A binder for this site on the colicin immunity protein of the Burkholderia cepacia complex faces a mixed chemical problem. Acidic and basic side chains lie among isoleucines and aromatic rings, across strands and loops, so covering the nonpolar surface also means accommodating the charges around it. Every structure and outcome here is computed, and none has been checked by experiment.

The target sequence is: MSIDRKRRYEMADDFFSLGGSIVMKLTVDAAIEVCEQAAQHGVIVSRIEGGIWHSPGFEARIDCIWDAKIDPPVNDDLTEKSNLEAAEFIREESQVHDVFIVTTFKMTGR

The starting binder, a helical minibinder of 89 residues, is: SRVEEFKEIMEMLREIMEALKSGRYDEDELEEMAEEFRHELASFLKKNGMAEKLKKLQRFYEEGVSAETKLKQLEILYRQLEEILKEIE

Predicted starting complex, target first:
């Protein structure tokens, strides 16, 4: 099953099962849940981009961009803290923005 | 320097606009260029103490519209970047 670029996805499970990084448009709640669950799935949230949903299109907002400060975190605690900072960014921005794209990288196991 | 860095960011936007004008572009590649441009611009403005300008910029184009409409929106944005360049030169 491929990702529908004209759809705003409501479930974080879709992000993880379909490989939503970079391409999946998410609702506020789904995007927050992706960030909060990311460490459990072995991923680091590297970028958030948000904007306005004009069904069926995404209007990206340059003032709604977040980048992780550490590229990439070296341990689980730093990863989880960074991912939770991404979630807080989305919570704050959700007052104005209603669609988010989350970019993630897999943590390399050691 | 920050002036040269900003000119490089403006060149990224110009390349997106040229692709739209020519009509010869892969849509996924164009959106990758656009995403990178938006991140570079936001990062530059934040690190240079100009984050307030992000809220005043022309919104970026909507994905589903024509190339002509995308170009119109990017022309406005480009002119805004020219004003920022004048402030930092």
């Amino acid at each position: 099953m491929s990702i529908d670029r004209k759809r705003r996805y409501e479930m974080a499970d879709d992000f993880f099962s379909l490989g939503g990084s970079i391409v999946m448009k998410l609702t506020v709640d789904a995007a927050i849940e992706v960030c909060e669950q990311a460490a459990q799935h072995g991923v680091i949230v590297s970028r958030i981009e948000g904007g306005i949903w004009h069904s069926p299109g995404f209007e990206a907002r340059i003032d709604c961009i977040w980048d992780a400060k550490i590229d990439p975190p070296v341990n689980d605690d730093l990863t989880e803290k960074s991912n939770l900072e991404a979630a807080e960014f989305i919570r704050e921005e959700s007052q104005v923005h209603d669609v988010f794209i989350v970019t993630t990288f897999k943590m390399t196991g050691r | 320097s920050r002036v040269e860095e900003f000119k490089e960011i403006m060149e990224m936007l110009r390349e997106i606009m040229e692709a739209l004008k020519s009509g010869r572009y892969d849509e996924d590649e164009l959106e990758e260029m656009a995403e990178e441009f938006r991140h570079e611009l936001a990062s530059f403005l934040k690190k240079n103490g100009m984050a307030e300008k992000l809220k005043k910029l022309q919104r970026f184009y909507e994905e589903g519209v024509s190339a002509e409409t995308k170009l119109k929106q990017l022309e406005i944005l480009y002119r805004q970047l020219e004003e920022i360049l004048k402030e930092i030169e």

Each round makes substitutions in the template, meaning the best design so far, and is judged against it. Residues belong to the binder unless identified as the target's.

Round 1 makes K55Q/Y61L. K55, in helix 3, grazes target D63, while the loop residue Y61 lightly brushes target F58, E59 and A60. Should this variant bind worse than the template?

Result: Yes, it is predicted to bind far worse. No reliable bound structure emerges, and the faint original contacts do not reveal which substitution is responsible.

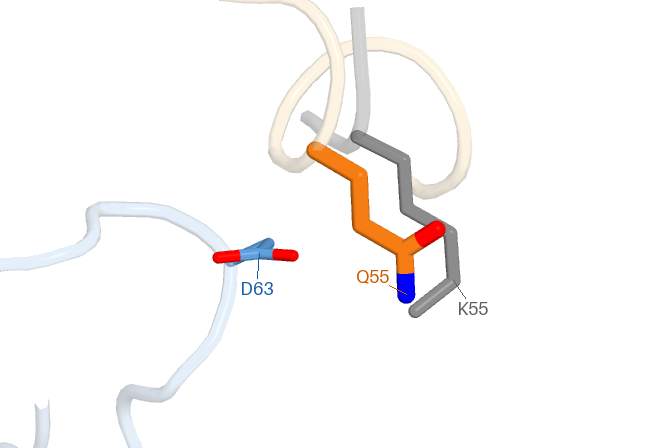
K55Q laid onto the template's pose near target D63, with the old side chain gray, the new one orange and target residues blue. The close-ups each come from a single predicted structure, whose polar contacts are dashed; the text goes by what most predictions agree on, which may be fewer bonds.

Round 2 makes E63H in a loop. E63 forms a salt bridge with target K25, rests against target F58 and shares a backbone hydrogen bond with it. Would the variant bind better or worse?

Result: Far worse, by prediction. The binder cannot be placed with confidence. Histidine may give up the charge pairing without supplying anything useful in return.

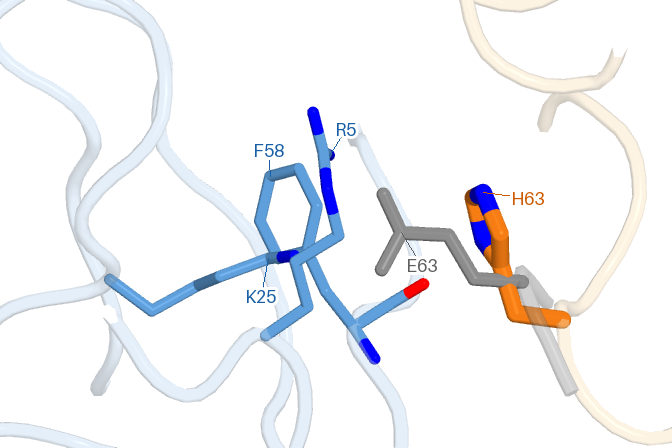
E63H laid onto the template's pose, with target R5, K25 and F58.

Round 3 makes E35R in helix 2, where E35 sits near another acid, target E49. Would this hurt how the binder sticks?

Result: No, it is predicted to help. R35 lies against target E49, and replacing repulsion with a complementary charge probably explains the gain. It comes even though R38 loses its salt bridge to that glutamate and A42 eases away from target I65. E35R joins the template.

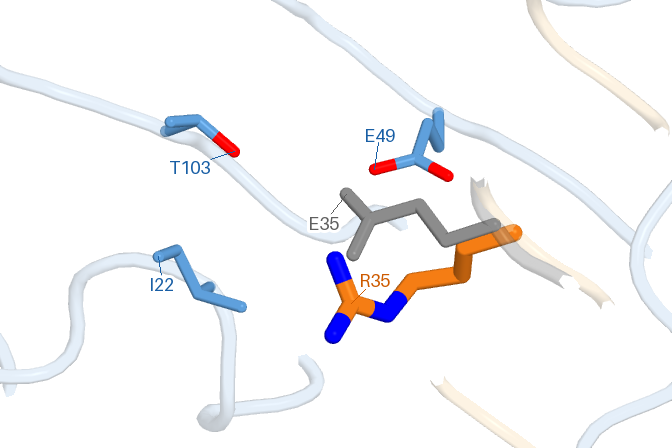
E35R with target I22, E49 and T103.

Round 4 makes R59H. This loop arginine leans on target E59 and forms a salt bridge with it. Gain, loss or no change?

Result: A predicted loss. H59 contacts target E59 and R61 without a salt bridge, the binder shifts, and E62 comes away from target H54 and E59. That rearrangement may matter as much as the missing charge. The template keeps R59.

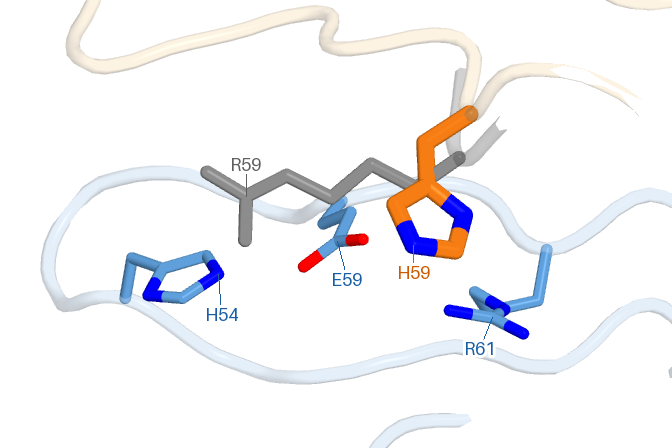
R59H with target H54, E59 and R61.

Round 5 makes A42I/L54F. A42, in helix 2, skims target I62 and I65, and L54, in helix 3, sits against target I62 and D63. What is the pair likely to do to binding?

Result: It is expected to diminish it greatly. There is no trustworthy model of the complex. Both side chains grow, so crowding is plausible, although neither can be blamed individually.

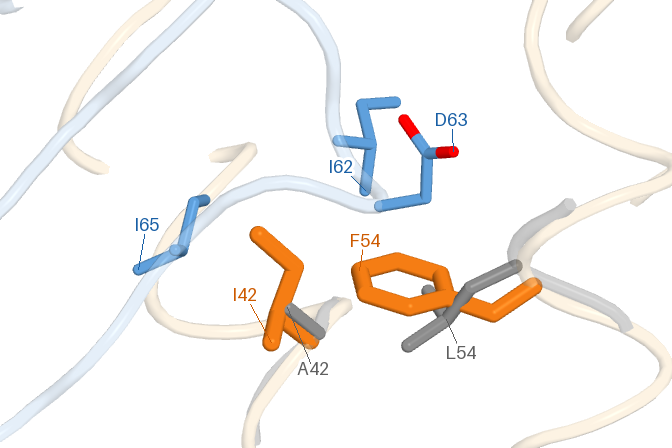
A42I/L54F laid onto the template's pose, with target I62, D63 and I65.

Round 6 makes A42F/L54N, replacing the same alanine near target I62 and I65 and the same leucine against target I62 and D63. Which word fits the variant's binding, stronger or weaker?

Result: Much weaker, as modelled, and again the placement is uncertain. Phenylalanine may be too large, or asparagine too polar to lie beside an isoleucine. The template retains A42 and L54.

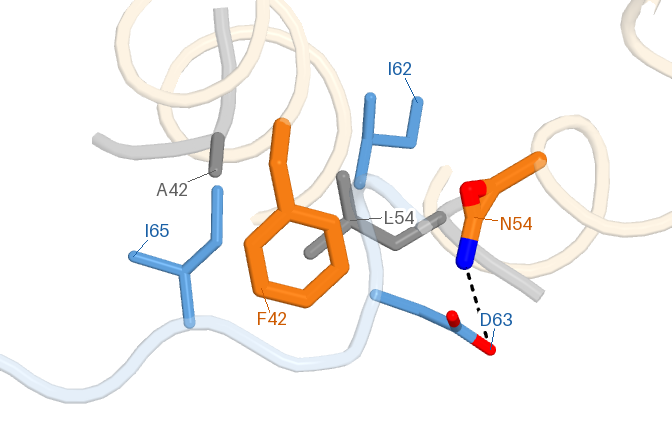
A42F/L54N with target I62, D63 and I65.

Round 7 makes E63F. The loop glutamate pairs with target K25 and holds target F58 through packing and hydrogen bonds to its backbone. Should this variant bind worse than the template?

Result: No, it is predicted to bind better. F63 settles against target G57. Elsewhere, E32 gains a salt bridge with target R5, and R35 trades packing on target E49 for a salt bridge, adding a hydrogen bond to the backbone of target I22. R59 and E62 lose some packing. Since histidine also removes the charge yet fares badly, the larger, more hydrophobic ring probably makes the difference, covering surface that the target's glycine leaves open. E63F is carried forward.

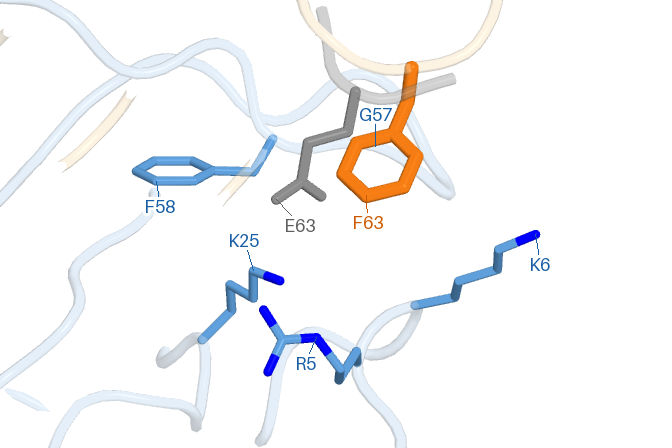
E63F with target R5, K6, K25, G57 and F58.

Round 8 makes R35K in helix 2. R35 now pairs with target E49, hydrogen bonds to the backbone of target I22 and rests on target I101. Would the lysine variant bind the target better or worse than the template does?

Result: It is predicted to bind far worse, with no dependable bound arrangement. Positive charge alone seems insufficient. Arginine's longer side chain and flat guanidinium group can reach several partners at once, which lysine may be unable to match.

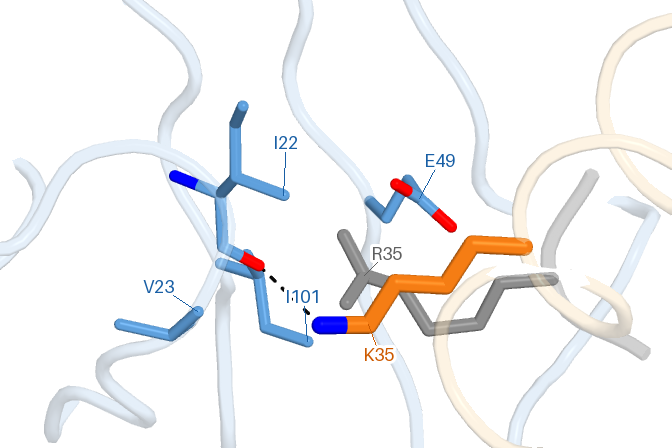
R35K with target I22, V23, E49 and I101.

Round 9 makes R35M/L57G. R35 engages target I22, E49 and I101, while the loop residue L57 only just reaches target I62. Would these substitutions hurt binding?

Result: Yes, they are predicted to hurt badly. M35 contacts target F58 instead of arginine's partners, and G57 has no lasting contact. F60 gains packing on target A60, but L54 leaves target D63. Both the lost arginine interactions and a more flexible loop could contribute.

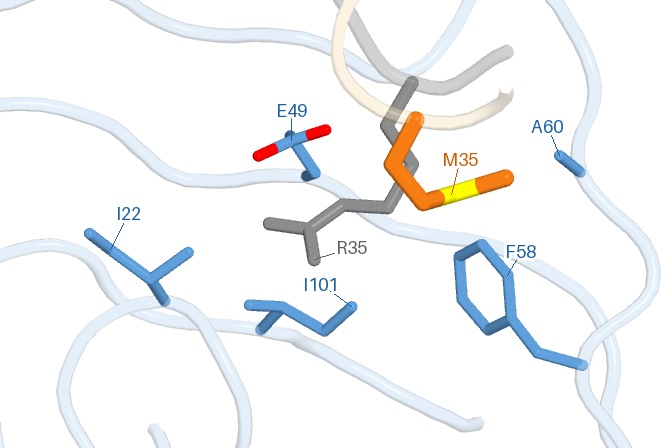
R35M with target I22, E49, F58, A60 and I101.

Round 10 makes R59D/Y61H in the loop. R59 pairs with target E59 while lying against the like-charged target R61, and Y61 rests on target H54 and E59. Is this a gain, a loss or no change?

Result: A large computed loss. D59 forms a salt bridge with target R61, and H61 keeps the ring's packing while hydrogen bonding to target H54 and E59. These apparently favorable contacts do not explain the outcome.

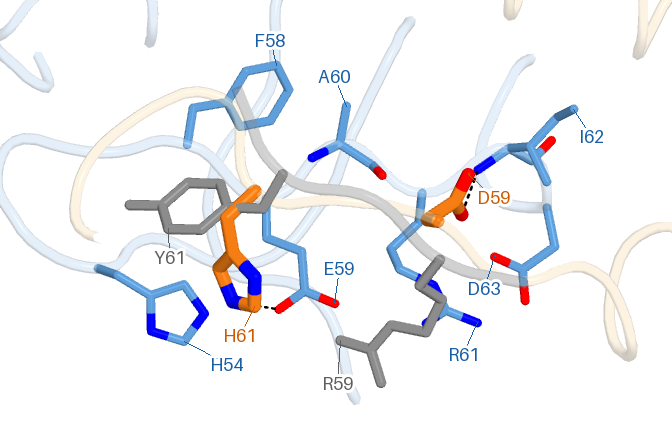
R59D/Y61H with target H54, E59, R61 and their neighbors.

Round 11 makes R35K/R59D. The helix 2 arginine contacts target I22, E49 and I101, and the loop arginine contacts target E59 and R61. What is replacing both likely to do?

Result: It should sharply diminish predicted binding, and no convincing complex emerges. R35K alone does similar damage in round 8, so this says little about aspartate at position 59.

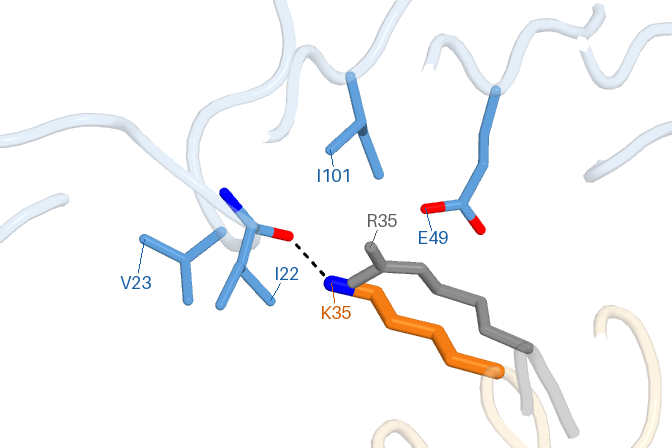
R35K, one substitution of the pair, with target I22, V23, E49 and I101.

Round 12 makes E32G in helix 2, where E32 forms a salt bridge with target R5. Stronger or weaker?

Result: Far weaker in the prediction. G32 makes no consistent contact, and R35 loses its hold on target I22 and I101, although R59 and E62 gain contacts. Glycine tends to destabilize helices, so it may unsettle the arginine one turn away.

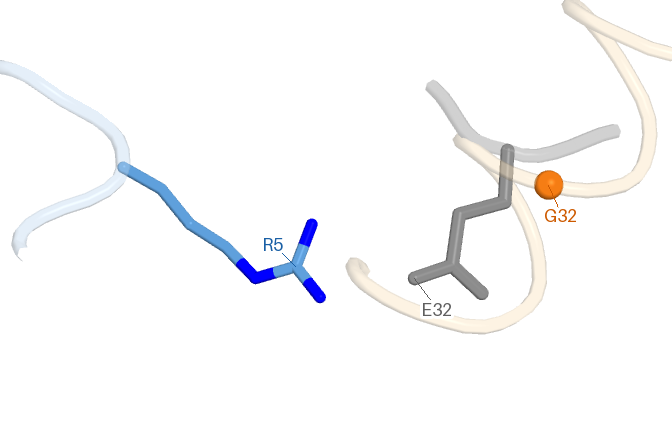
E32G with target R5.

Round 13 makes Y61L alone, replacing the loop tyrosine that lies against target H54 and E59. Should we expect worse binding than the template's?

Result: Yes, far worse binding is predicted. L61 only grazes target F58 and E59. R35 also loses target I22 and I101 and ends up near the positive charge of target R47. Tyrosine's broad ring may help seat the whole binder, and its removal could also have contributed in round 1.

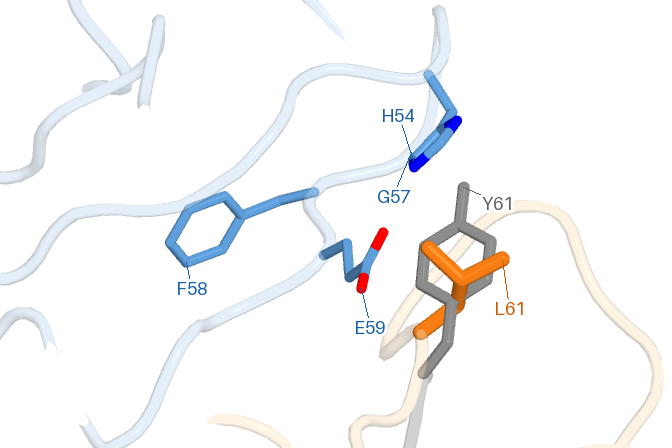
Y61L with target H54, G57, F58 and E59.

Round 14 makes L41M in helix 2, where L41 contacts target I62. Would the variant bind better or worse than the template?

Result: Much worse, as computed. M41 still meets target I62, so the local contact does not explain the drop. R35, however, loses its hydrogen bond to target I22 and approaches target R47, suggesting that a change in side-chain shape can be felt along the helix.

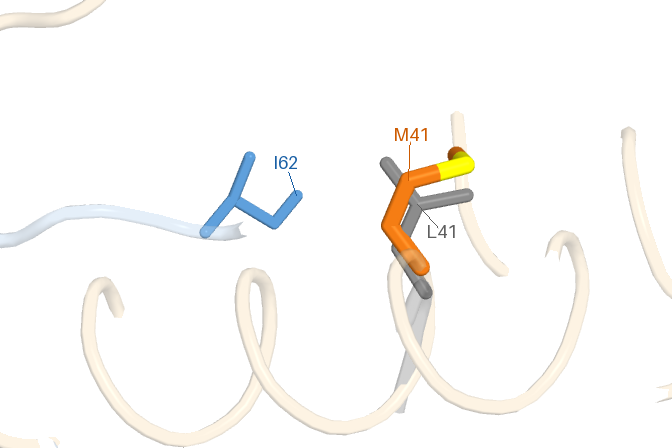
L41M with target I62.

Round 15 makes K46V in helix 2. K46 donates a hydrogen bond to the backbone of target I65. Would valine hurt how the binder sticks?

Result: Yes, it is predicted to hurt severely, leaving the binder's position unresolved. Valine's short, nonpolar side chain cannot make that bond, and its branching also suits a helix less well.

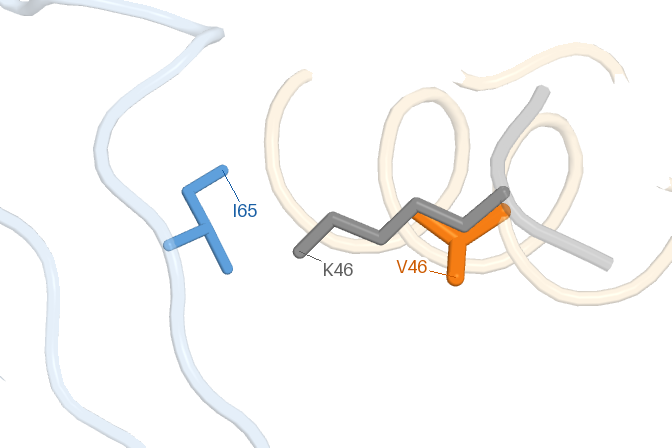
K46V with target I65.

Round 16 makes E32W/R59Q. E32, in helix 2, pairs with target R5, while the loop residue R59 pairs with target E59 and lies against target R61. Gain, loss or no change?

Result: A predicted gain. W32 has no stable target contact, whereas Q59 nestles against target E59, R61 and I62 and hydrogen bonds to the backbone of that isoleucine. New salt bridges link E27 to target K6 and E62 to target K25, and R35 adds packing on target I22, though L41 and L54 leave target I62. Neutral glutamine may avoid repulsion from target R61 while making a bond that histidine did not, and tryptophan may preserve the helix better than glycine. Neither substitution can be credited alone, and both enter the template.

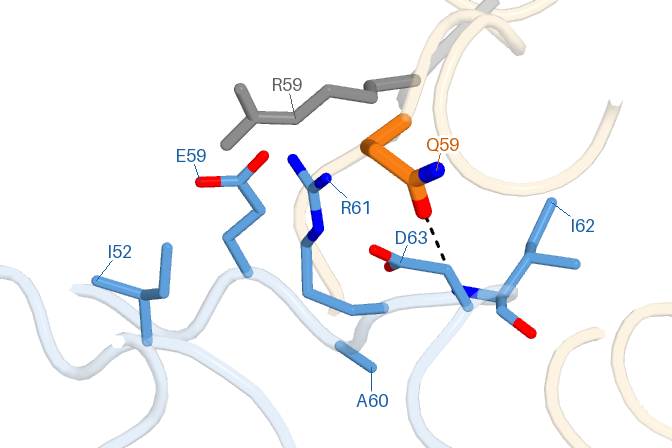
R59Q with target E59, R61, I62 and nearby residues.

Round 17 makes D28S/L77D. D28, in helix 2, lies against target R5 in a salt bridge, and L77, in helix 4, brushes target I62. What is this pair likely to do to binding?

Result: It is expected to diminish it greatly. S28 keeps only a hydrogen bond to target R5, and D77 has no persistent contact. L41 and L54 return to target I62, but Q59 loses its hydrogen bond there and E27 loses target K6. Weaker charge pairing may be responsible, as may an acid in place of a hydrophobic helix residue.

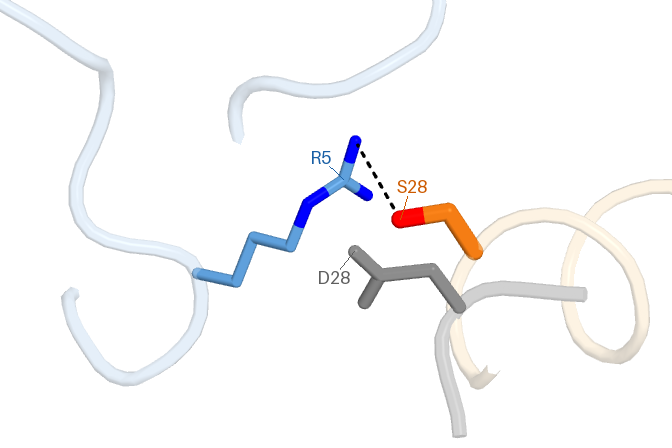
D28S with target R5.

The best design overall is the one from round 16, carrying E32W/E35R/R59Q/E63F. It is predicted to bind far better than the start, and its interface is modelled with confidence.

Its sequence is: SRVEEFKEIMEMLREIMEALKSGRYDEDELEWMAREFRHELASFLKKNGMAEKLKKLQQFYEFGVSAETKLKQLEILYRQLEEILKEIE

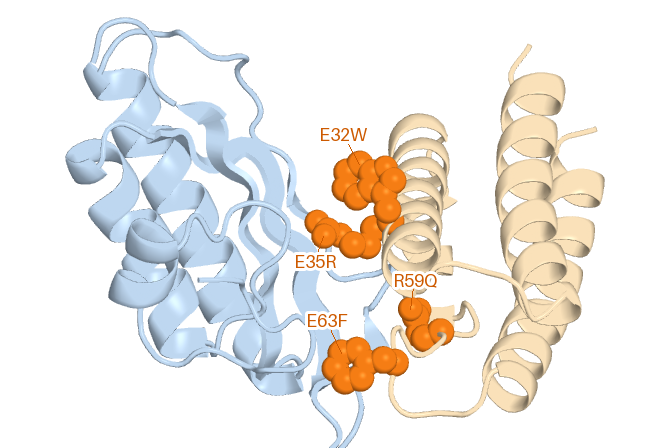
The final complex, with the target pale blue, the binder pale orange and the side chains of E32W/E35R/R59Q/E63F as orange spheres.

On helix 2, the predictions favor arginine at position 35, where it pairs with target E49, bonds to the backbone of target I22 and covers target I101. They also favor leucine at 41 and lysine at 46, the latter reaching the backbone of target I65. In the final model, the acids E27, D28 and E31, with E62 in the loop, meet the target's basic R5, K6 and K25. R38 hydrogen bonds to the backbone of target A60, and H39 to target R47 and D67.

In the loop, the predictions favor tyrosine at 61 and phenylalanine at 63, whose rings together cover target W53, H54, G57 and F58. Neutral, hydrogen-bonding glutamine suits position 59, at least alongside tryptophan at 32.

The predictions argue against glutamate or lysine at 35, glycine at 32, methionine at 41, valine at 46, leucine at 61 and histidine at 59 or 63. Evidence from paired substitutions, which is less specific, supports keeping position 28 acidic, 42 small, and 54, 57 and 77 as leucines. At this site, even a substitution that preserves charge or hydrophobicity can carry a large predicted cost when it changes the side chain's shape and reach.